Engineer: The target is a bacterial cytidine deaminase: MDDTELIQAAITEARQNAYAPYSGFRVGAALLCEDGRVFLGANVENAVYGLTMCAERVAVANAVTAGCRSFEALAVVADGPTPCPVCGACRQVLAEFGPETRIIMANIAGEVKKAKLKDLLPTAFTNEQLFNEKR

The starting nanobody, numbered sequentially along its chain, is: QVQLQESGGGLVQAGGSLRLSCAASGSSVSTSLMTWYRQAPGKQREWVATMFLNGDALYASSVEGRFTLSRDNAKNTVYLQMNSLKPEDTAVYYCNLDDGRGAYWGQGTQVTVSS

Co-folded model of the target and the binder:
């Protein structure tokens, strides 16, 4: 699956199902596993502020539940006029599964930015740090 | 209320061309995400092409280079120009409009490509 099809899945199939009654800001995510499967996520807002789930994290949870722990790419698309940045918490969540994941950030206006996760969070805390610290 | 009317389908020989239209009322194509899907008998609905708000388009790999999206804001209409048609392009083609408050579907237009 190429980046175009991944962006499309994030825009239409994921984003259209977002639950964003408080902000009106819908975000969709499409996560491509190394085995070719795609897992969707959309933001799920909550009146209790700390319980809101970002689209990226929902997509990761769906993938892991289905037995996928190796990610090739993630597309994130939002309603706003600028490309949807992956927040710092979601960068850390993704970093757990490796630094080479391709990140595609887009908006519905037609702007697209691409980066590797390692370039967005170059000194992320990872399981390598935990394993190296254990002697 | 938002309504979409697809037209321009029909029977065409392989190698031929068709232009589909999606005329919208109740919402503006210029401020909406416009998508074409297709569904062949016995198959799942398949994404074909999406036009961003800025007028740029994405295409499925199966149609890229052969299909072109365009829009006419004055007529509130989106077009799908389909060239070099193949029998596997045979399907009902559906237009989708997403204006940020909802997503709306047309009834579809049949495209049949004979060999």

Analyst: None of these binders has been made or tested; all structures and binding effects are predictions.

Engineer: Does glutamine in place of the binder's Asn54, in CDR2, improve binding?

Analyst: No, predicted binding declines. Asn54 lies against the target's Ala109 and hydrogen-bonds to its backbone. Glutamine offers the same amide on a longer arm, but this variant has no reliable pose to explain the loss. The start remains the parent sequence.

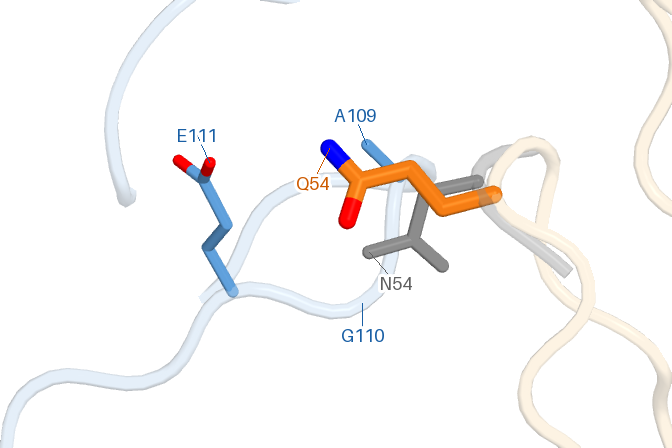
Glutamine in place of Asn54 near Ala109, Gly110 and Glu111, with the old side chain gray, the new one orange and target residues blue. The close-ups each come from a single predicted structure, whose polar contacts are dashed; the text goes by what most predictions agree on, which may be fewer bonds.

Engineer: Is the binder improved by aspartate in place of Ser28, asparagine in place of Asp56, serine in place of Ala57 and glutamate in place of Gly100?

Analyst: It appears not; predicted binding hardly changes, so the parent sequence stays. Positions 28 and 57 never steadily touch the target, while Asn56 only brushes its Gly110 and position 100 its Arg26. Elsewhere, the binder's Leu33 shifts from target Ile11 to Ile108, and its Asp99 backbone bonds to Arg26.

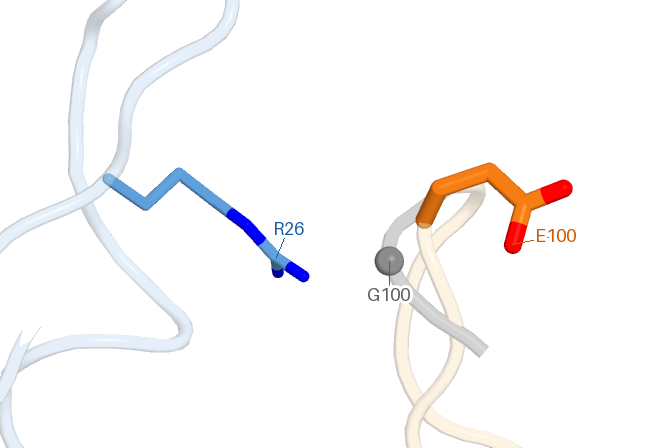
Glutamate in place of Gly100, with target Arg26.

Engineer: With arginine in place of Tyr59 and histidine in place of Gly100, is the binder stronger or weaker?

Analyst: Stronger, by prediction, and both replacements carry forward. Before and after, position 59 in CDR2 only grazes target Thr4, and position 100 in CDR3 grazes Arg26. These contacts don't explain the gain.

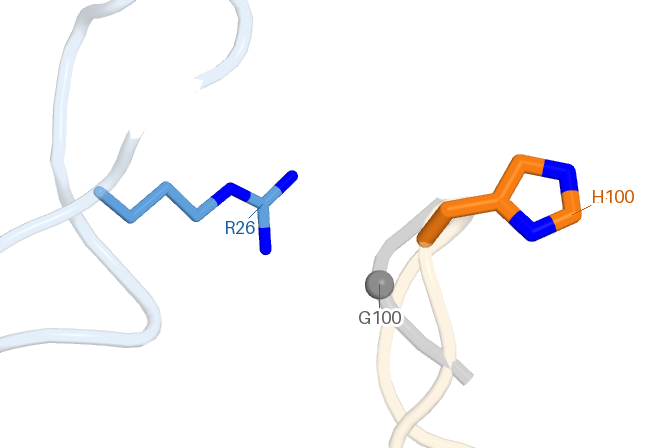
Histidine in place of Gly100, with target Arg26.

Engineer: Does glutamate in place of Asp98, in CDR3, improve on the parent sequence?

Analyst: Yes, predicted binding improves, and it is kept. In the parent sequence, Asp98 forms a salt bridge with target Arg15 and hydrogen-bonds to Gln16. Glutamate keeps these and also reaches Arg26, as aspartate did in the starting model. Its extra length probably makes both arginines easier to engage, though the binder's Leu33 loses touch with Ile11, and its Phe52 with Ala109.

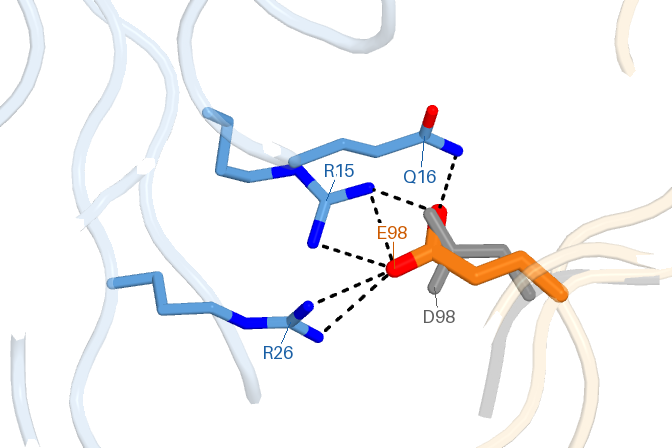
Glutamate in place of Asp98, with target Arg15, Gln16 and Arg26.

Engineer: Is the binder improved by glycine in place of both Thr50 and Leu53, asparagine in place of Asp56 and arginine in place of Glu98?

Analyst: It appears not; predicted binding worsens sharply, with no dependable pose. Glycines remove Thr50's hydrogen bond to target Gln8 and Leu53's side-chain packing against Ile108 and Ala109. Arg98 would bring positive charge toward the target's arginines. Any of these could hurt, and the set is dropped.

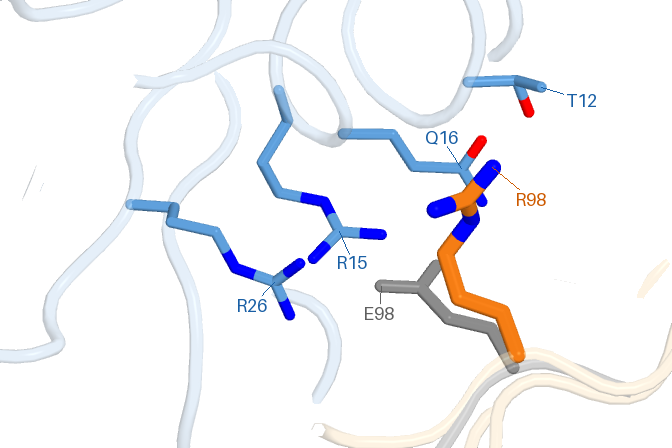
Arginine in place of Glu98, overlaid on the earlier design's pose, with target Thr12, Arg15, Gln16 and Arg26.

Engineer: Is it stronger or weaker with tryptophan in place of Phe52, valine in place of Leu53, isoleucine in place of Asp56 and leucine in place of Ala103?

Analyst: Much weaker in the prediction, so none is kept. Phe52 rests against target Ile11, Ile108 and Gly110, and Leu53 pairs backbones with Ile108; positions 56 and 103 contribute little contact. Tryptophan may crowd that patch and valine underfill it, but no trustworthy pose emerges to check.

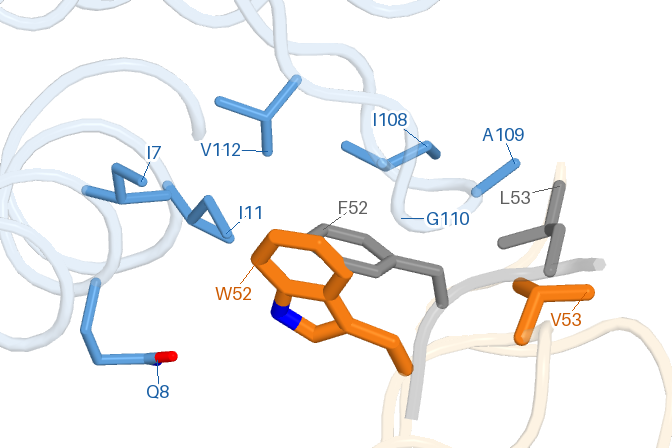
Tryptophan in place of Phe52 and valine in place of Leu53, with target residues including Ile11, Ile108, Ala109 and Gly110.

Engineer: Does binding improve with glutamine in place of Asn54, asparagine in place of Asp56, isoleucine in place of Leu58 and leucine in place of Arg59?

Analyst: Yes, predicted binding improves, and this becomes the parent sequence. Gln54 keeps the backbone pairing with target Ala109 and, like Asn56, now hydrogen-bonds to the backbone of Gly110. Ile58 covers target Thr4 and Ile7 as leucine did, Leu59's backbone bonds to Thr4, and Phe52 regains Ala109. No single replacement can take the credit, and since Gln54 alone was unfavorable, its value seems to depend on its neighbors.

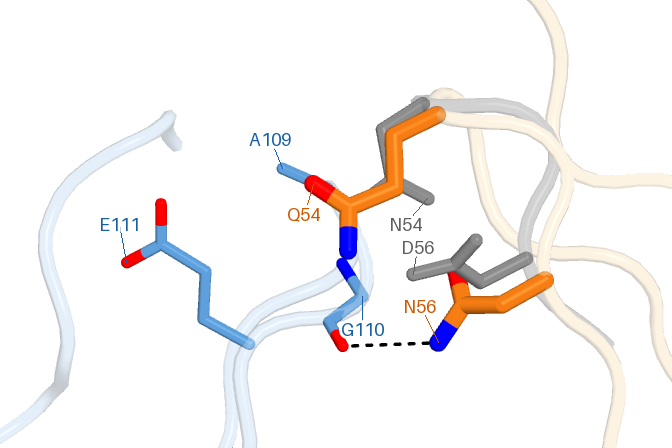
Glutamine in place of Asn54 and asparagine in place of Asp56, with target Ala109, Gly110 and Glu111.

Engineer: Is the binder improved by asparagine in place of Thr35, in CDR1?

Analyst: It appears not; predicted binding worsens greatly, and threonine stays. Thr35 only skims target Gln8, and asparagine makes no lasting contact. Yet the binder's Thr50 loses its hydrogen bond to Gln8, and its Leu59 the one to Thr4, suggesting that Thr35 helps position the binding surface.

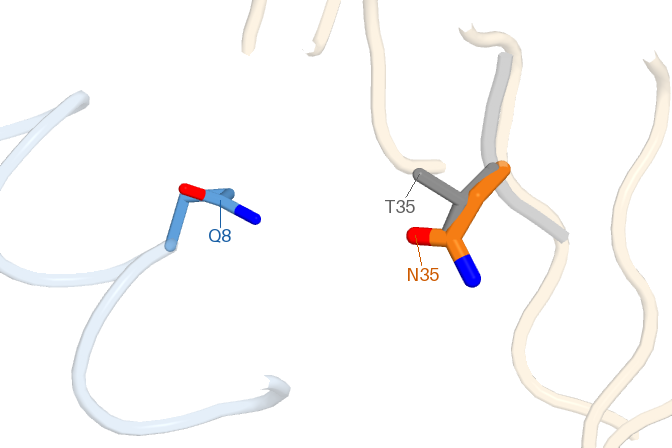
Asparagine in place of Thr35, with target Gln8.

Engineer: Is it stronger or weaker with lysine in place of Thr50, in CDR2?

Analyst: Far weaker, as modelled, so it is discarded. Lysine gives up the hydrogen bond to target Gln8 and leans on Ile11 instead. The binder's Ile58, Leu59 and Ser61 also lose contacts with Ile7, Thr4 and Glu5, respectively. A long, charged side chain probably disturbs the fit along this helix.

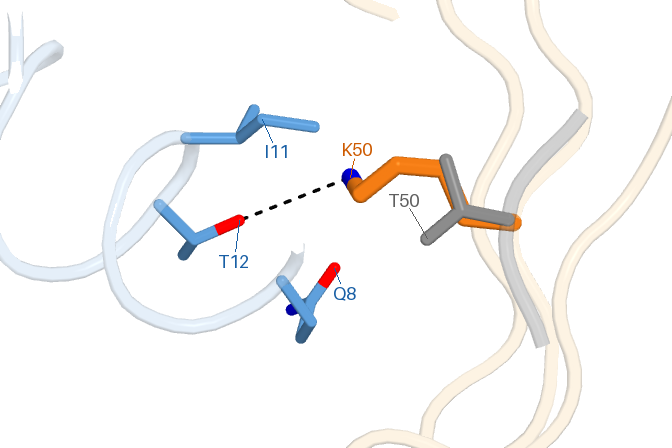
Lysine in place of Thr50, with target Gln8, Ile11 and Thr12.

Engineer: Does methionine in place of Phe52 improve binding?

Analyst: No, predicted binding declines steeply, and phenylalanine stays. Methionine still meets target Ile11, Ile108 and Gly110 but misses Ala109, while the binder's Ile58 loses Ile7 and its Leu59 loses the bond to Thr4. Hydrophobicity alone seems insufficient; the flat ring probably fits better between the target's helix and loop.

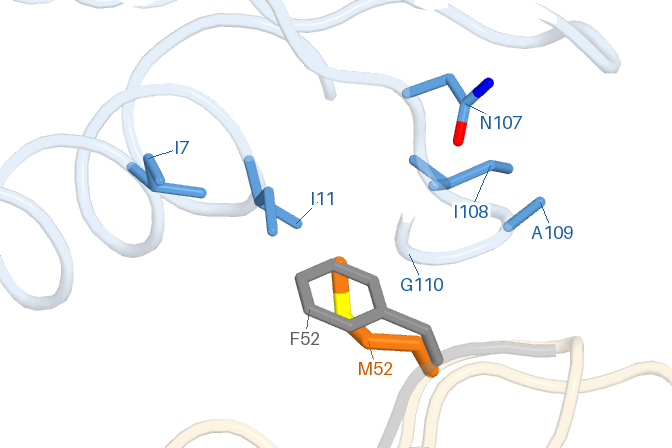
Methionine in place of Phe52, with target residues including Ile11, Ile108, Ala109 and Gly110.

Engineer: Is the binder improved by arginine in place of Asn56?

Analyst: It appears not; predicted binding worsens, and Asn56 stays. Arginine keeps the hydrogen bond to target Gly110's backbone and adds contact with Val112. The contacts don't explain the decline, and more contact need not mean a better design.

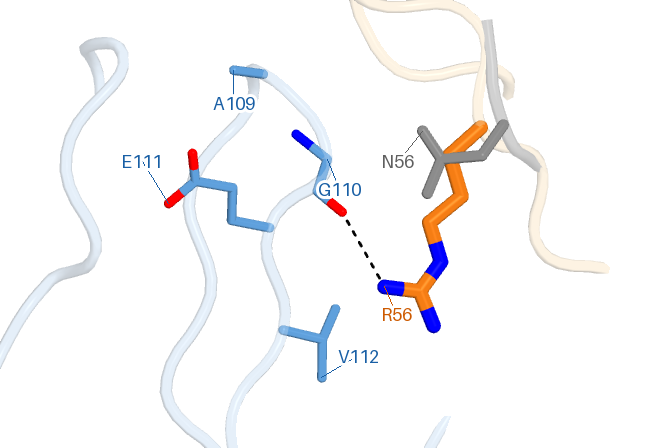
Arginine in place of Asn56, with target Ala109, Gly110, Glu111 and Val112.

Engineer: Is it stronger or weaker with valine in place of Ile58 and arginine in place of Glu98?

Analyst: Much weaker, by prediction, with no settled pose, so neither is kept. Valine offers less surface to target Thr4 and Ile7. Arginine forfeits the salt bridges to Arg15 and Arg26 and may repel them. Charge reversal is the likelier cause, though no trial isolates it.

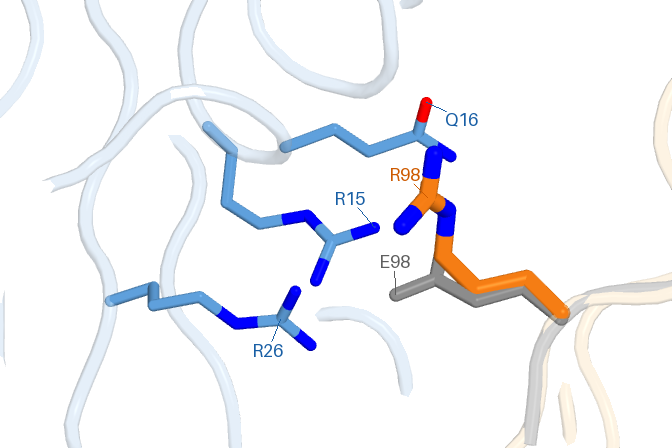
Arginine in place of Glu98, overlaid on the earlier design's pose, with target Arg15, Gln16 and Arg26.

Engineer: Does binding improve with asparagine in place of Gln54 and leucine in place of Ile58?

Analyst: No, predicted binding declines, and the parent sequence stands. Leucine still covers target Thr4 and Ile7, but Asn54's side chain bonds to the backbone of Ala109 rather than Gly110, and the binder's Asn56 loses its own bond to Gly110. Gln54 and Asn56 may work together, although position 58 changes too.

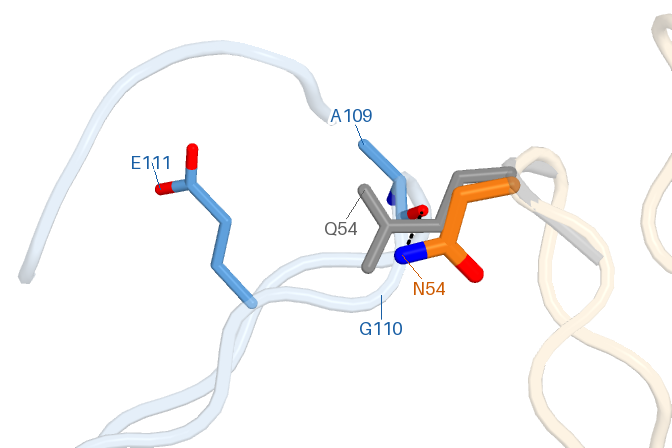
Asparagine in place of Gln54, with target Ala109, Gly110 and Glu111.

Engineer: Is the binder improved by glycine in place of Phe52 and methionine in place of Ile58?

Analyst: It appears not; predicted binding falls sharply, no convincing pose forms, and both are dropped. Glycine removes the ring bridging target Ile11 and Ile108, plausibly leaving a cavity. Methionine's effect beside Thr4 and Ile7 can't be separated from that.

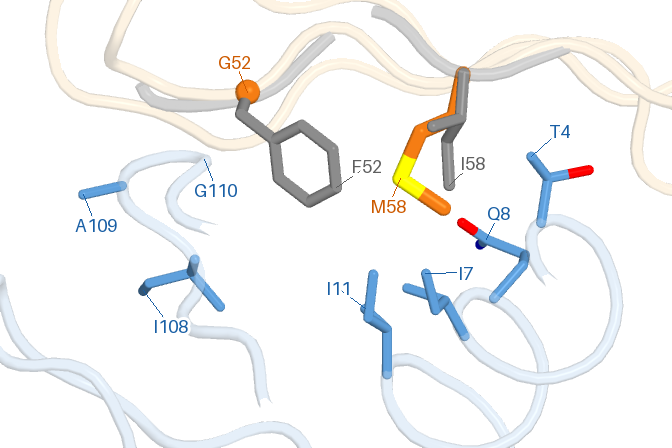
Glycine in place of Phe52 and methionine in place of Ile58, overlaid on the earlier design's pose, with target residues including Thr4, Ile7, Ile11 and Ile108.

Engineer: Is it stronger or weaker with tryptophan in place of Leu33, glutamate in place of Thr50, serine in place of Phe52 and lysine in place of Ile58?

Analyst: Far weaker in the model, without a reliable pose, so none carries forward. Leu33 and Phe52 normally press on target Ile108, Thr50 bonds to Gln8, and Ile58 covers Ile7. Added bulk, a lost ring and new charges could each spoil this largely nonpolar fit.

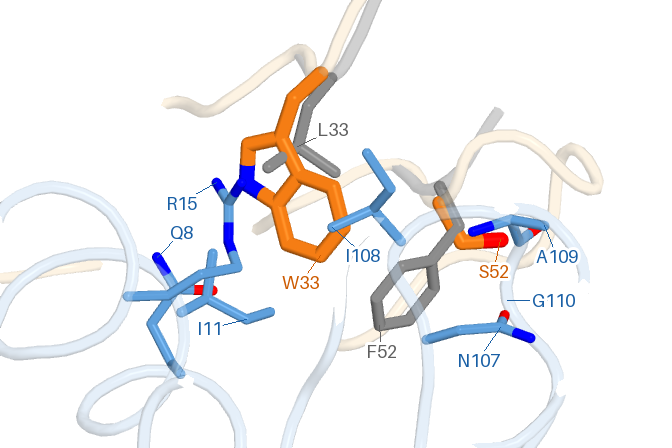
Tryptophan in place of Leu33 and serine in place of Phe52, overlaid on the earlier design's pose, with target residues including Gln8, Ile11 and Ile108.

Engineer: Does binding improve with asparagine in place of Thr50, leucine in place of Phe52, arginine in place of Gln54 and glutamine in place of Asn56?

Analyst: No, predicted binding declines heavily, and the pose is uncertain. The replacements alter the binder's hydrogen-bond partners for target Gln8 and Gly110 and remove the ring against Ile11, so the cause can't be singled out. The parent sequence stays.

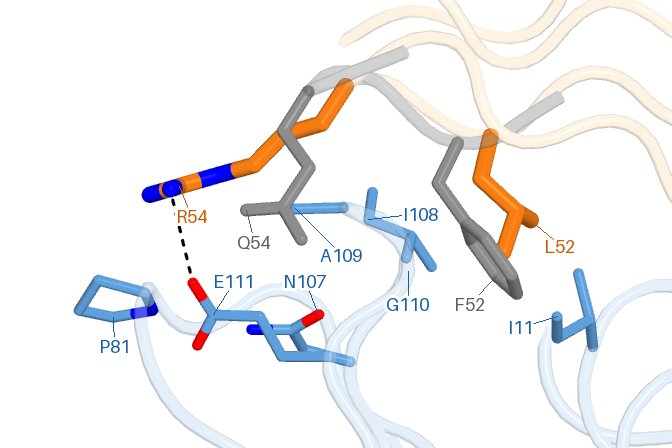
Leucine in place of Phe52 and arginine in place of Gln54, with target residues including Ile11, Ile108, Ala109 and Gly110.

Engineer: Which design is best overall?

Analyst: The one carrying Gln54, Asn56, Ile58, Leu59, Glu98 and His100. It is predicted to bind far better than the start, with moderate confidence in its interface. Its sequence is: QVQLQESGGGLVQAGGSLRLSCAASGSSVSTSLMTWYRQAPGKQREWVATMFLQGNAILASSVEGRFTLSRDNAKNTVYLQMNSLKPEDTAVYYCNLEDHRGAYWGQGTQVTVSS

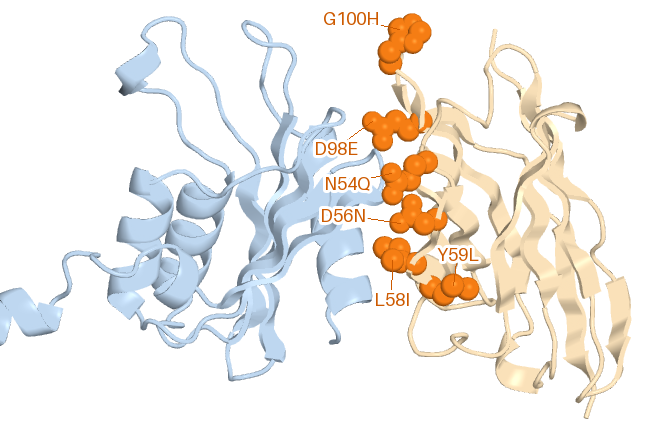
The whole final complex, with the target pale blue, the binder pale orange and side chains that differ from the start as orange spheres.

Engineer: What does this target want from a binder?

Analyst: The predictions favor a CDR2 that grips both the target's N-terminal helix and its loop around Ile108. That means phenylalanine at binder position 52, with Leu33 and Leu53 against Ile108, backbone pairing through positions 53 and 54, and the amides of Gln54 and Asn56 together at Gly110.

Along the helix, they favor small, polar Thr50 at target Gln8, apparently supported by Thr35, and nonpolar Ile58 over Thr4 and Ile7. The binder's Trp47, Leu59 and Ser61 complete that face. In CDR3, they favor glutamate at position 98, facing target Arg15, Gln16 and Arg26.

They argue against replacing Phe52, putting asparagine at 35, lysine at 50 or arginine at 56, and probably against positive charge at 98.